Biochemist: The target is the phosphocarrier protein HPr: MATIKKELVVKNKQGLHARPAALFVQIANKFDSRITVKRDDEEVNGKSIMGILMLGAEKGSSIIIEADGEDANLAMSELERIIMSEEEL

The starting antibody Fv is: VH: EVQLVESGGGLVQPGRSLRLSCAASGFTIRDYIMHWVRQAPGKGLEWVSGIIVANGRTDYADSVKGRFTISRDNAKNSLYLQMNSLRAEDTALYYCAKDYYSDDNLLGGLDYWGQGTLVTVSS VL: DIQMTQSPSSLSASVGDRVTITCRASQSVYDFLNWFQHKPGKAPKLLIYGASNLYSGVPSRFSGSGSGTDFTLTISSLQPEDFATYYCQQGLSALLLTFGQGTKLEIK

Predicted complex (target, then binder):
């Protein structure tokens, strides 16, 4: 059981909109860990498409991802790749 | 049953203001993204504005930016469009629409629309 | 801004015909492309979402294909109720949407 917390800057050209948001939620739902994403004062369920879209994180935005559970390290690794990818997904 | 009912359209002179309303029933707008879409006479559909209802994040078409404001009242389950500095080219039938994002649909889509309310901007 | 261009702007067809309408985006919208049917005096109806997914209650003669910048709506066997204007719409950003100019499908 682990709690992993990382602050990341969104490098994806699309930001956390549409396709990157859909992919993030899809990947997050593969893991048992609780996934939380925070931007400024907003905190959302990382497994919720409406939650992620609500953040509206553009390229260059700073977000905090928290994964809590036995698979938290793997979950964080996969989600970080989506956020930090400079290529279109 | 999902319903969206627009109201507040009418005839107004250029430079004046008008406020449109969209009353929603059968679902809670707070859970969705809501949009205004318009159609001018003889023209196609044009997106006007959208709002993530839960946190109030919005965006606008360039043609209306600075003049129109989308808003909502969660207690009344209603969406609004405040239209200022109206121009003849704003003459259109205005629809409100619900976006189809859910845990089972990560791709979206405007699945429910109202009947529209007509705005005519003319001297 | 993402521009959506439909082709053709209008066409005439007979009941029973196979009809194909195309939509081109000025940049990739991946599979965030929707198709609508619109008849005068009625609200637009969602036909296809996410490029190829048939919306609930839409007849199976409607289908969508494509990804990226090029998309196609196909009606396999045209029915009398299918004469309408058809729109594609990109939703790459959940808040900033763009419609194509429309394709008017008329009875021959």
């Amino acid at each position: 059981m682990a709690t992993i917390k990382k602050e990341l800057v969104v490098k994806n050209k699309q930001g956390l909109h549409a396709r990157p948001a859909a992919l993030f939620v899809q990947i997050a739902n593969k893991f048992d860990s609780r996934i939380t994403v925070k931007r400024d004062d907003e905190e959302v369920n990382g497994k919720s498409i409406m939650g992620i879209l609500m953040l509206g994180a553009e390229k260059g935005s700073s977000i905090i991802i928290e994964a809590d559970g036995e698979d938290a390290n793997l979950a964080m690794s996969e989600l970080e790749r989506i956020i930090m990818s400079e290529e279109e997904l | 049953e999902v319903q969206l009912v627009e109201s507040g359209g009418g005839l107004v002179q250029p430079g004046r203001s008008l406020r449109l309303s969209c009353a929603a029933s059968g679902f809670t707008i707070r859970d969705y993204i809501m949009h205004w879409v318009r159609q001018a006479p003889g023209k196609g559909l044009e997106w006007v504005s959208g709002i993530i209802v839960a946190n109030g994040r919005t965006d606008y078409a360039d043609s209306v930016k600075g003049r129109f404001t989308i808003s909502r009242d969660n207690a009344k389950n209603s969406l609004y469009l405040q239209m200022n500095s109206l121009r003849a080219e704003d003459t259109a039938l205005y629809y409100c629409a619900k976006d189809y994002y859910s845990d089972d649909n990560l791709l979206g889509g405007l699945d429910y629309w109202g009947q529209g309310t007509l705005v005519t901007v003319s001297s | 801004d993402i521009q959506m261009t439909q082709s053709p702007s209008s066409l005439s067809a007979s009941v029973g015909d196979r009809v194909t309408i195309t939509c081109r985006a000025s940049q990739s919208v991946y599979d965030f492309l929707n198709w609508f049917q619109h008849k005068p005096g009625k609200a637009p109806k969602l036909l296809i979402y996410g490029a190829s997914n048939l919306y609930s209650g839409v007849p199976s003669r409607f289908s969508g294909s494509g990804s990226g910048t090029d998309f196609t709506l196909t009606i396999s066997s045209l029915q009398p109720e299918d004469f309408a204007t058809y729109y594609c719409q990109q939703g790459l950003s959940a808040l900033l949407l763009t419609f194509g100019q429309g394709t008017k499908l008329e009875i021959k």

Structural biologist: All structures and binding outcomes here are computed, not measured.

Biochemist: Numbering sequentially along the heavy chain (HC) and light chain (LC), what about HC I to W at position 52, HC L to Y at position 106 and LC L to Q at position 92?

Structural biologist: HC I52 packs against HPr M54, and HC L106 against HPr A22 and I49. LC L92 meets HPr A18, sharing a backbone hydrogen bond. Predicted affinity falls, so the starting design stays. No reliable pose emerges; the larger rings may crowd the interface.

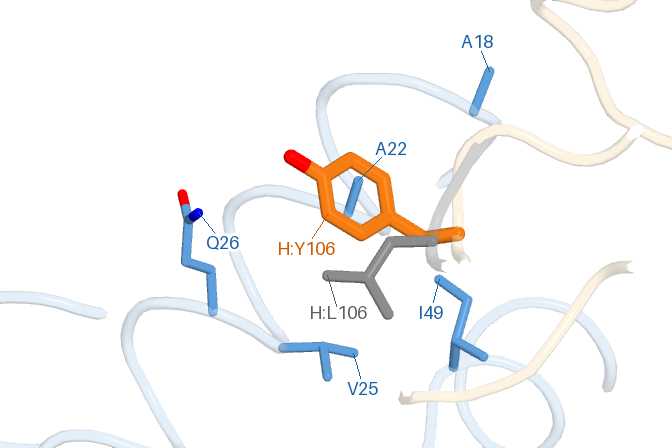
HC L to Y at position 106, overlaid on the earlier pose near HPr A22 and I49, with the old side chain gray, the new orange and target residues blue. These views use one predicted model apiece and draw its polar contacts as dashes; the text counts only contacts that most of the models share.

Biochemist: And HC L to H at position 107, LC S to F at position 93 and LC A to E at position 94?

Structural biologist: HC L107 has no steady contact, LC S93 grazes HPr H17, and LC A94 rests on HPr L53. Computed binding goes up, making this the best design so far. LC F93 and E94 both pack against HPr H17, and the glutamate hydrogen-bonds to it while still meeting HPr L53. HC A54 gains packing on HPr M54, while HC H107 makes no lasting contact. Engaging the target histidine with both a ring and an acid plausibly helps.

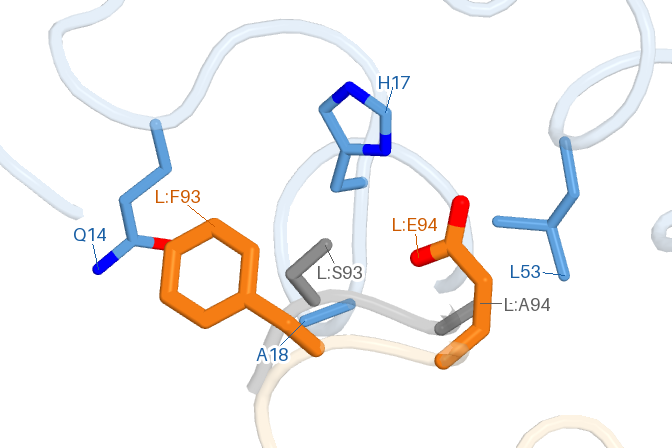
LC S to F at position 93 and A to E at position 94, with HPr H17 and L53.

Biochemist: From there, HC D to E at position 31, HC L to V at position 106 and LC Y to N at position 30?

Structural biologist: HC D31 brushes HPr M50, and HC L106 covers HPr A22, V25, Q26 and I49. LC Y30 packs against HPr R19 and E88, hydrogen-bonding to the latter. The variant is inferior by the score. HC E31 changes little, HC V106 loses HPr V25, and LC N30 only skims the target, probably too short to replace tyrosine.

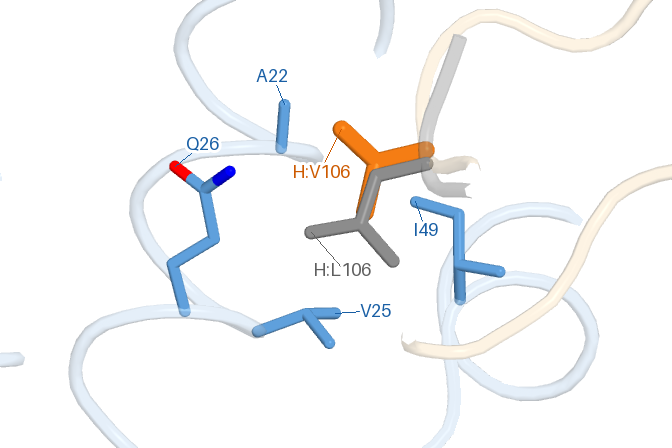
HC L to V at position 106, with HPr A22, V25, Q26 and I49.

Biochemist: What of HC A to V at position 54, LC F to N at position 32 and LC E to F at position 94?

Structural biologist: HC A54 sits on HPr M54, LC F32 on HPr A18 and R19, and LC E94 on HPr H17 and L53. Predicted affinity falls sharply, leaving no dependable pose. Phenylalanine cannot supply the glutamate's hydrogen bond, and asparagine offers little nonpolar surface; either could matter.

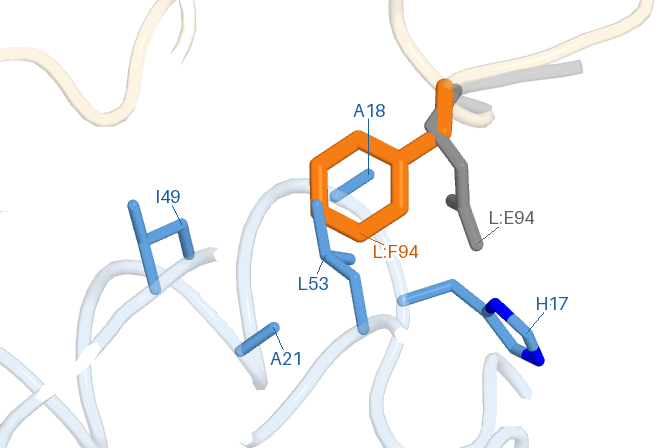
LC E to F at position 94, overlaid on the earlier pose near HPr H17 and L53.

Biochemist: Next, HC I to W at position 33, HC N to L at position 105 and LC L to F at position 92?

Structural biologist: HC I33 packs against HPr M50, HC N105 grazes HPr I49, and LC L92 meets HPr A18. Computed binding goes far down, and the placement is uncertain. Extra hydrophobic bulk may simply not fit.

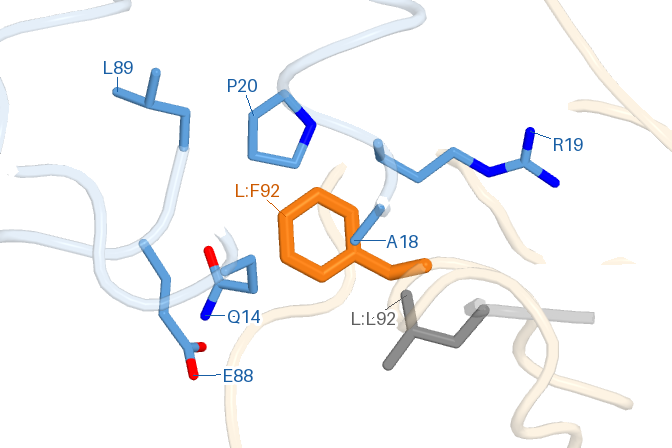
LC L to F at position 92, with HPr Q14, A18 and E88.

Biochemist: How about HC Y to R at position 101, HC L to R at position 106 and LC L to I at position 92?

Structural biologist: HC Y101 lies across HPr I49, M50 and L53, HC L106 on the HPr A22 patch, and LC L92 against HPr A18. This is far inferior by the score, with no trustworthy pose. Burying two positive charges against largely nonpolar helices is probably costly.

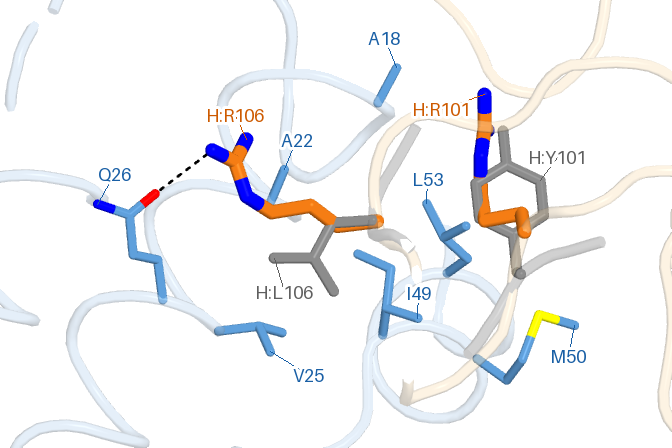
HC Y to R at position 101 and L to R at position 106, with HPr A22, I49 and L53.

Biochemist: And HC I to L at position 33, HC S to D at position 102 and HC L to N at position 106?

Structural biologist: HC I33 meets HPr M50, while HC S102 skims HPr I49, which HC L106 packs against. Predicted affinity falls steeply. The pose is unresolved, but polar groups beside that isoleucine might shed water without finding hydrogen-bond partners.

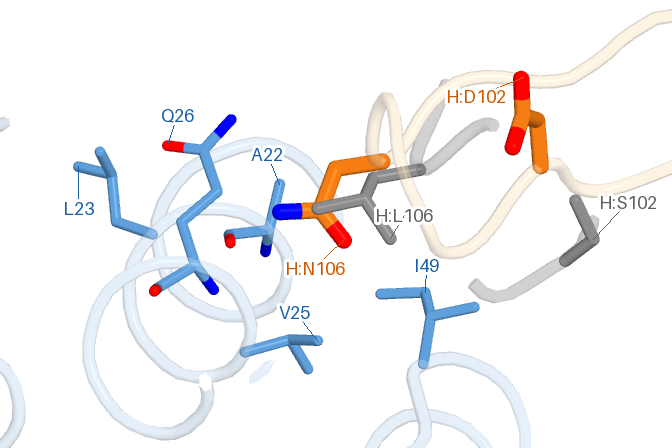
HC S to D at position 102 and L to N at position 106, overlaid on the earlier pose near HPr V25 and I49.

Biochemist: What follows from HC Y to H at position 32, HC D to P at position 103 and HC L to F at position 106?

Structural biologist: HC Y32 brushes HPr M50, HC D103 brushes HPr K47, and HC L106 covers the HPr A22 patch. Computed binding goes down. HC H32 and F106 keep their predecessors' partners, while HC P103 loses the lysine. The contacts explain little, though proline could distort the loop.

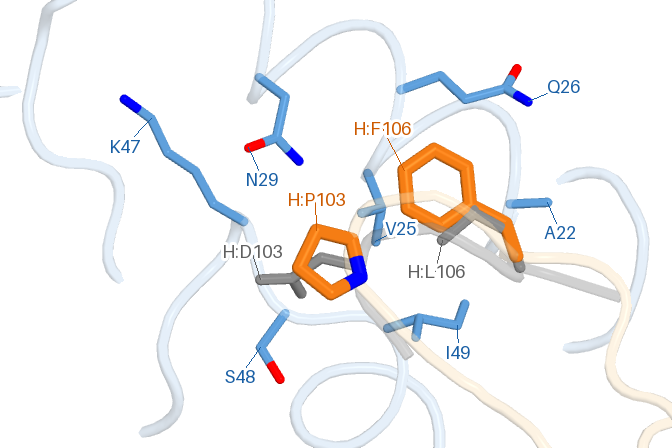
HC D to P at position 103 and L to F at position 106, with HPr A22, K47 and I49.

Biochemist: Then HC R to M at position 57, HC L to N at position 106 and LC F to L at position 32?

Structural biologist: HC R57 lightly touches HPr H17, L53, M54 and G56. HC L106 packs around HPr A22, and LC F32 against HPr A18 and R19. Predicted affinity falls a long way, without a convincing pose. Weakening two nonpolar contacts together could be responsible.

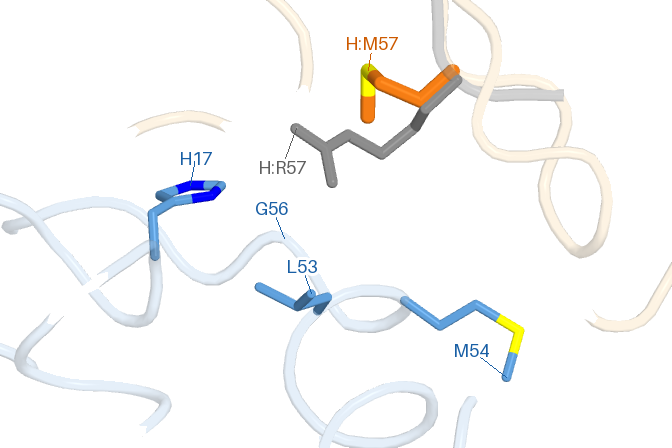
HC R to M at position 57, overlaid on the earlier pose near HPr L53, M54 and G56.

Biochemist: What about HC D to G at position 103, LC L to K at position 92 and LC F to D at position 93?

Structural biologist: HC D103 grazes HPr K47, LC L92 meets HPr A18, and LC F93 meets HPr H17. Computed binding is essentially unchanged, so the best design so far stays. LC K92 forms a salt bridge with HPr E88, but LC D93 gives up the histidine packing and HC G103 has no steady contact. Gain and loss may cancel.

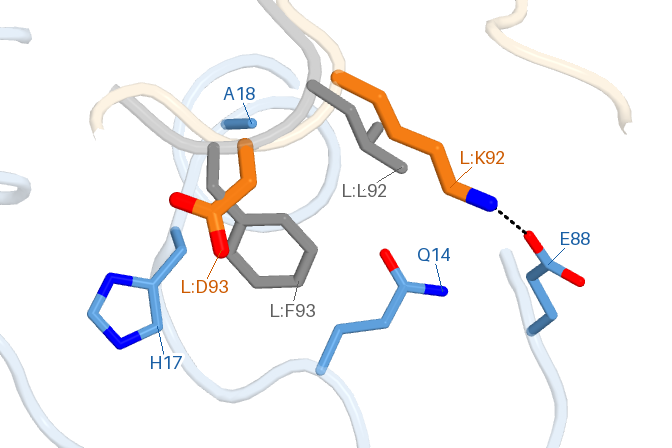
LC L to K at position 92 and F to D at position 93, with HPr H17, A18 and E88.

Biochemist: And HC S to F at position 102, HC L to I at position 106 and LC Y to R at position 30?

Structural biologist: HC S102 skims HPr I49, HC L106 packs there, and LC Y30 engages HPr R19 and E88. By the score, the variant is much inferior. With no reliable pose, I can only suspect crowding, or repulsion between the new arginine and HPr R19.

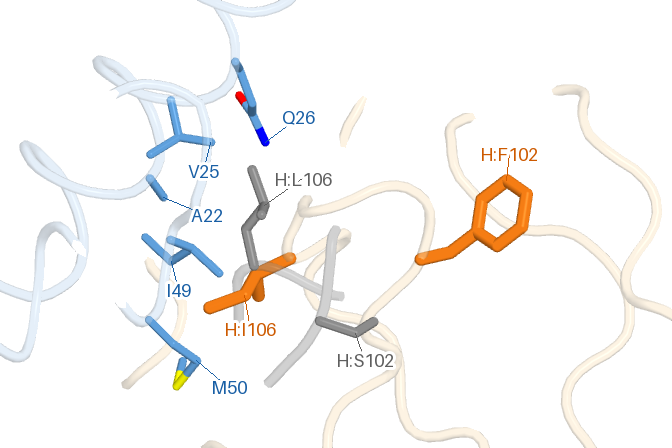
HC S to F at position 102 and L to I at position 106, with HPr A22, V25 and I49.

Biochemist: Next, HC I to M at position 33, HC Y to G at position 101 and HC N to F at position 105?

Structural biologist: HC I33 and Y101 share HPr M50, the tyrosine also covers HPr I49 and L53, and HC N105 brushes HPr I49. Computed binding goes down heavily, and no pose is credible. Glycine removes a broad packing surface, a likely contributor.

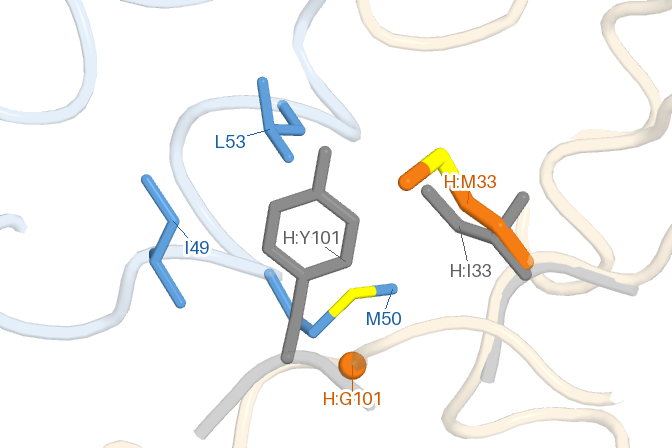
HC I to M at position 33 and Y to G at position 101, overlaid on the earlier pose near HPr I49, M50 and L53.

Biochemist: How about HC S to G at position 102, HC N to D at position 105 and LC Y to K at position 30?

Structural biologist: Both HC residues graze HPr I49, and LC Y30 lies against HPr R19 and E88. There is a large fall in predicted affinity, with the placement uncertain. Losing the tyrosine ring may hurt, and glycine could loosen the HC loop.

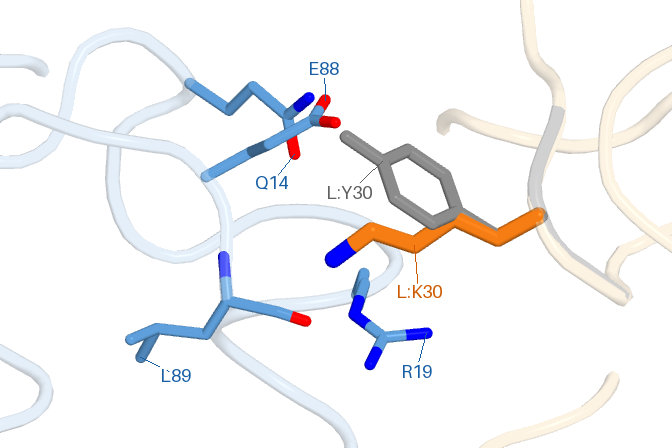
LC Y to K at position 30, overlaid on the earlier pose near HPr R19 and E88.

Biochemist: What of HC L to V at position 106, LC G to N at position 91 and LC L to D at position 92?

Structural biologist: HC L106 covers HPr A22, V25, Q26 and I49, LC G91 has no steady contact, and LC L92 meets HPr A18. This is superior by the score and becomes the best design so far. HC V106 keeps all those partners, LC N91 brushes HPr A18, and LC D92 makes a backbone hydrogen bond with HPr Q14. The LC loop may settle better, but no substitution earns sole credit; the same valine appeared in a step where computed binding went down.

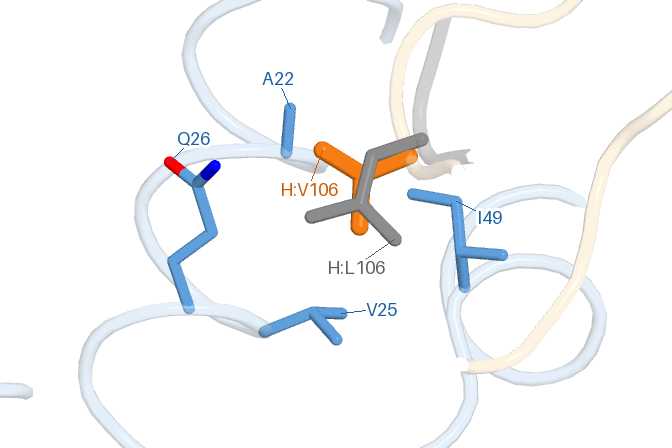
HC L to V at position 106, with HPr A22, V25, Q26 and I49.

Biochemist: On that design, HC R to M at position 57, HC S to G at position 102 and LC V to L at position 29?

Structural biologist: HC R57 now hydrogen-bonds to the HPr L53 backbone, HC S102 skims HPr I49, and LC V29 has no steady contact. Predicted affinity falls markedly. HC M57, G102 and LC L29 merely graze the target. LC F32 gains HPr A22, but the hydrogen bonds from LC D92 to HPr Q14 and LC E94 to the HPr A18 backbone vanish. Losing the arginine's anchor may let the interface shift.

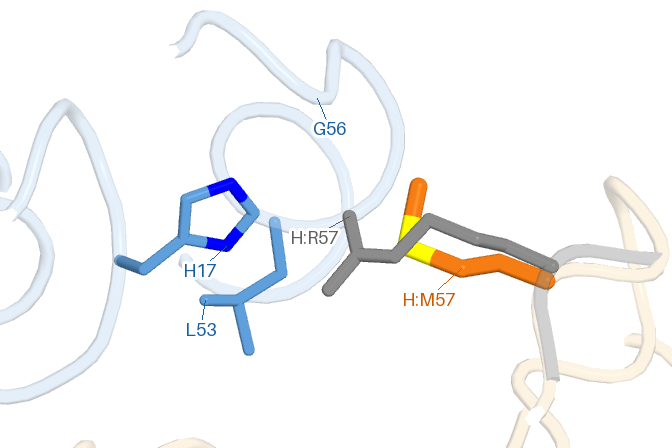
HC R to M at position 57, with HPr H17, L53 and G56.

Biochemist: And HC D to S at position 31, HC V to I at position 106 and LC F to Y at position 32?

Structural biologist: HC D31 brushes HPr M50, HC V106 covers the HPr A22 patch, and LC F32 meets HPr A18 and R19. Computed binding goes sharply down, with no dependable pose. Even an added methyl or hydroxyl may crowd these sites, though the cause is unclear.

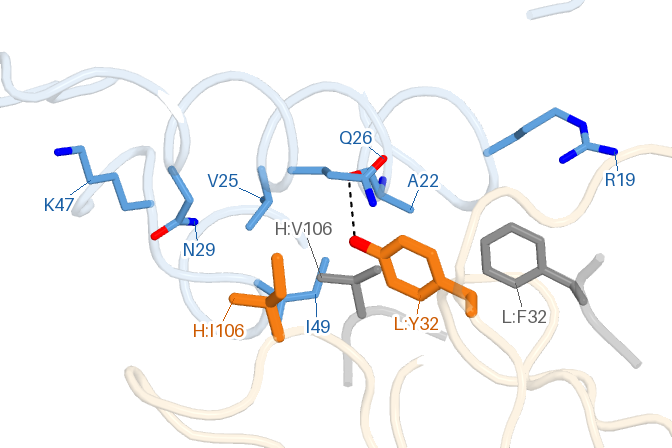
HC V to I at position 106 and LC F to Y at position 32, with HPr R19, A22 and I49.

Biochemist: Then HC S to F at position 102, LC S to T at position 28 and LC D to E at position 92?

Structural biologist: HC S102 grazes HPr I49, LC S28 has no steady contact, and LC D92 bonds to HPr Q14. The result is far inferior by the score. Neither HC F102 nor LC T28 holds the target, and LC E92 trades its bond for packing on HPr A18. LC Y30 loses packing on HPr E88 and LC E94 its bond to HPr A18, suggesting displaced loops.

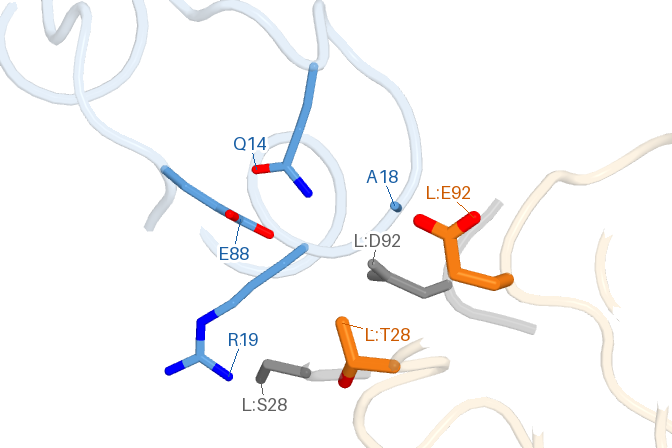
LC S to T at position 28 and D to E at position 92, with HPr Q14, A18 and E88.

Biochemist: What about HC I to L at position 52, LC Y to T at position 30 and LC F to V at position 93?

Structural biologist: HC I52 skims HPr M50, L53 and M54, LC Y30 engages HPr R19 and E88, and LC F93 meets HPr H17. Predicted affinity falls. HC L52 packs more closely, but LC T30 loses HPr E88 and LC V93 loses HPr H17. HC I33 slips off HPr M50, LC E94 loses its bond to HPr A18, and LC D92 bonds differently to HPr Q14. Removing both rings probably outweighs the added packing.

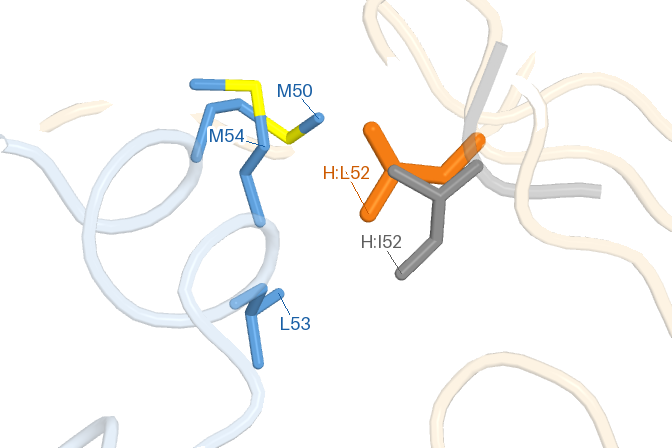
HC I to L at position 52, with HPr M50, L53 and M54.

Biochemist: Which design is best overall?

Structural biologist: The one carrying HC V106 and H107 with LC N91, D92, F93 and E94. It is far superior to the start by the score, with a moderately confident predicted interface: VH: EVQLVESGGGLVQPGRSLRLSCAASGFTIRDYIMHWVRQAPGKGLEWVSGIIVANGRTDYADSVKGRFTISRDNAKNSLYLQMNSLRAEDTALYYCAKDYYSDDNVHGGLDYWGQGTLVTVSS VL: DIQMTQSPSSLSASVGDRVTITCRASQSVYDFLNWFQHKPGKAPKLLIYGASNLYSGVPSRFSGSGSGTDFTLTISSLQPEDFATYYCQQNDFELLLTFGQGTKLEIK

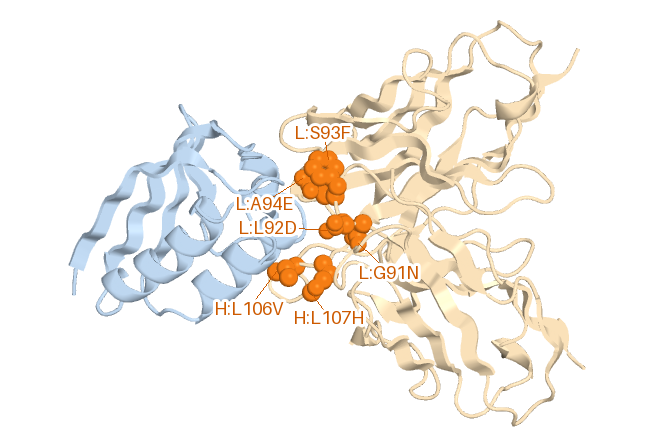
The final complex, with HPr pale blue, the binder pale orange and side chains differing from the start as orange spheres.

Biochemist: What does this target want from a binder?

Structural biologist: The predictions favor fitted nonpolar packing on its helices: HC I33 on HPr M50, HC A54 on HPr M54, aromatic HC Y101 across HPr I49, M50 and L53, and valine or leucine at HC 106. HC N55 and R57 add hydrogen bonds to the target backbone.

They also favor rings at LC 30, 32 and 93, meeting HPr R19 and E88, A18 and R19, and H17 respectively. LC E94 hydrogen-bonds to HPr H17 and A18, and the shorter LC D92 to HPr Q14.

They disfavor removing those rings, placing charged, polar or bulky residues at HC 106, and replacing HC I33, R57, S102 or N105. Since substitutions always come in groups, each preference remains an inference.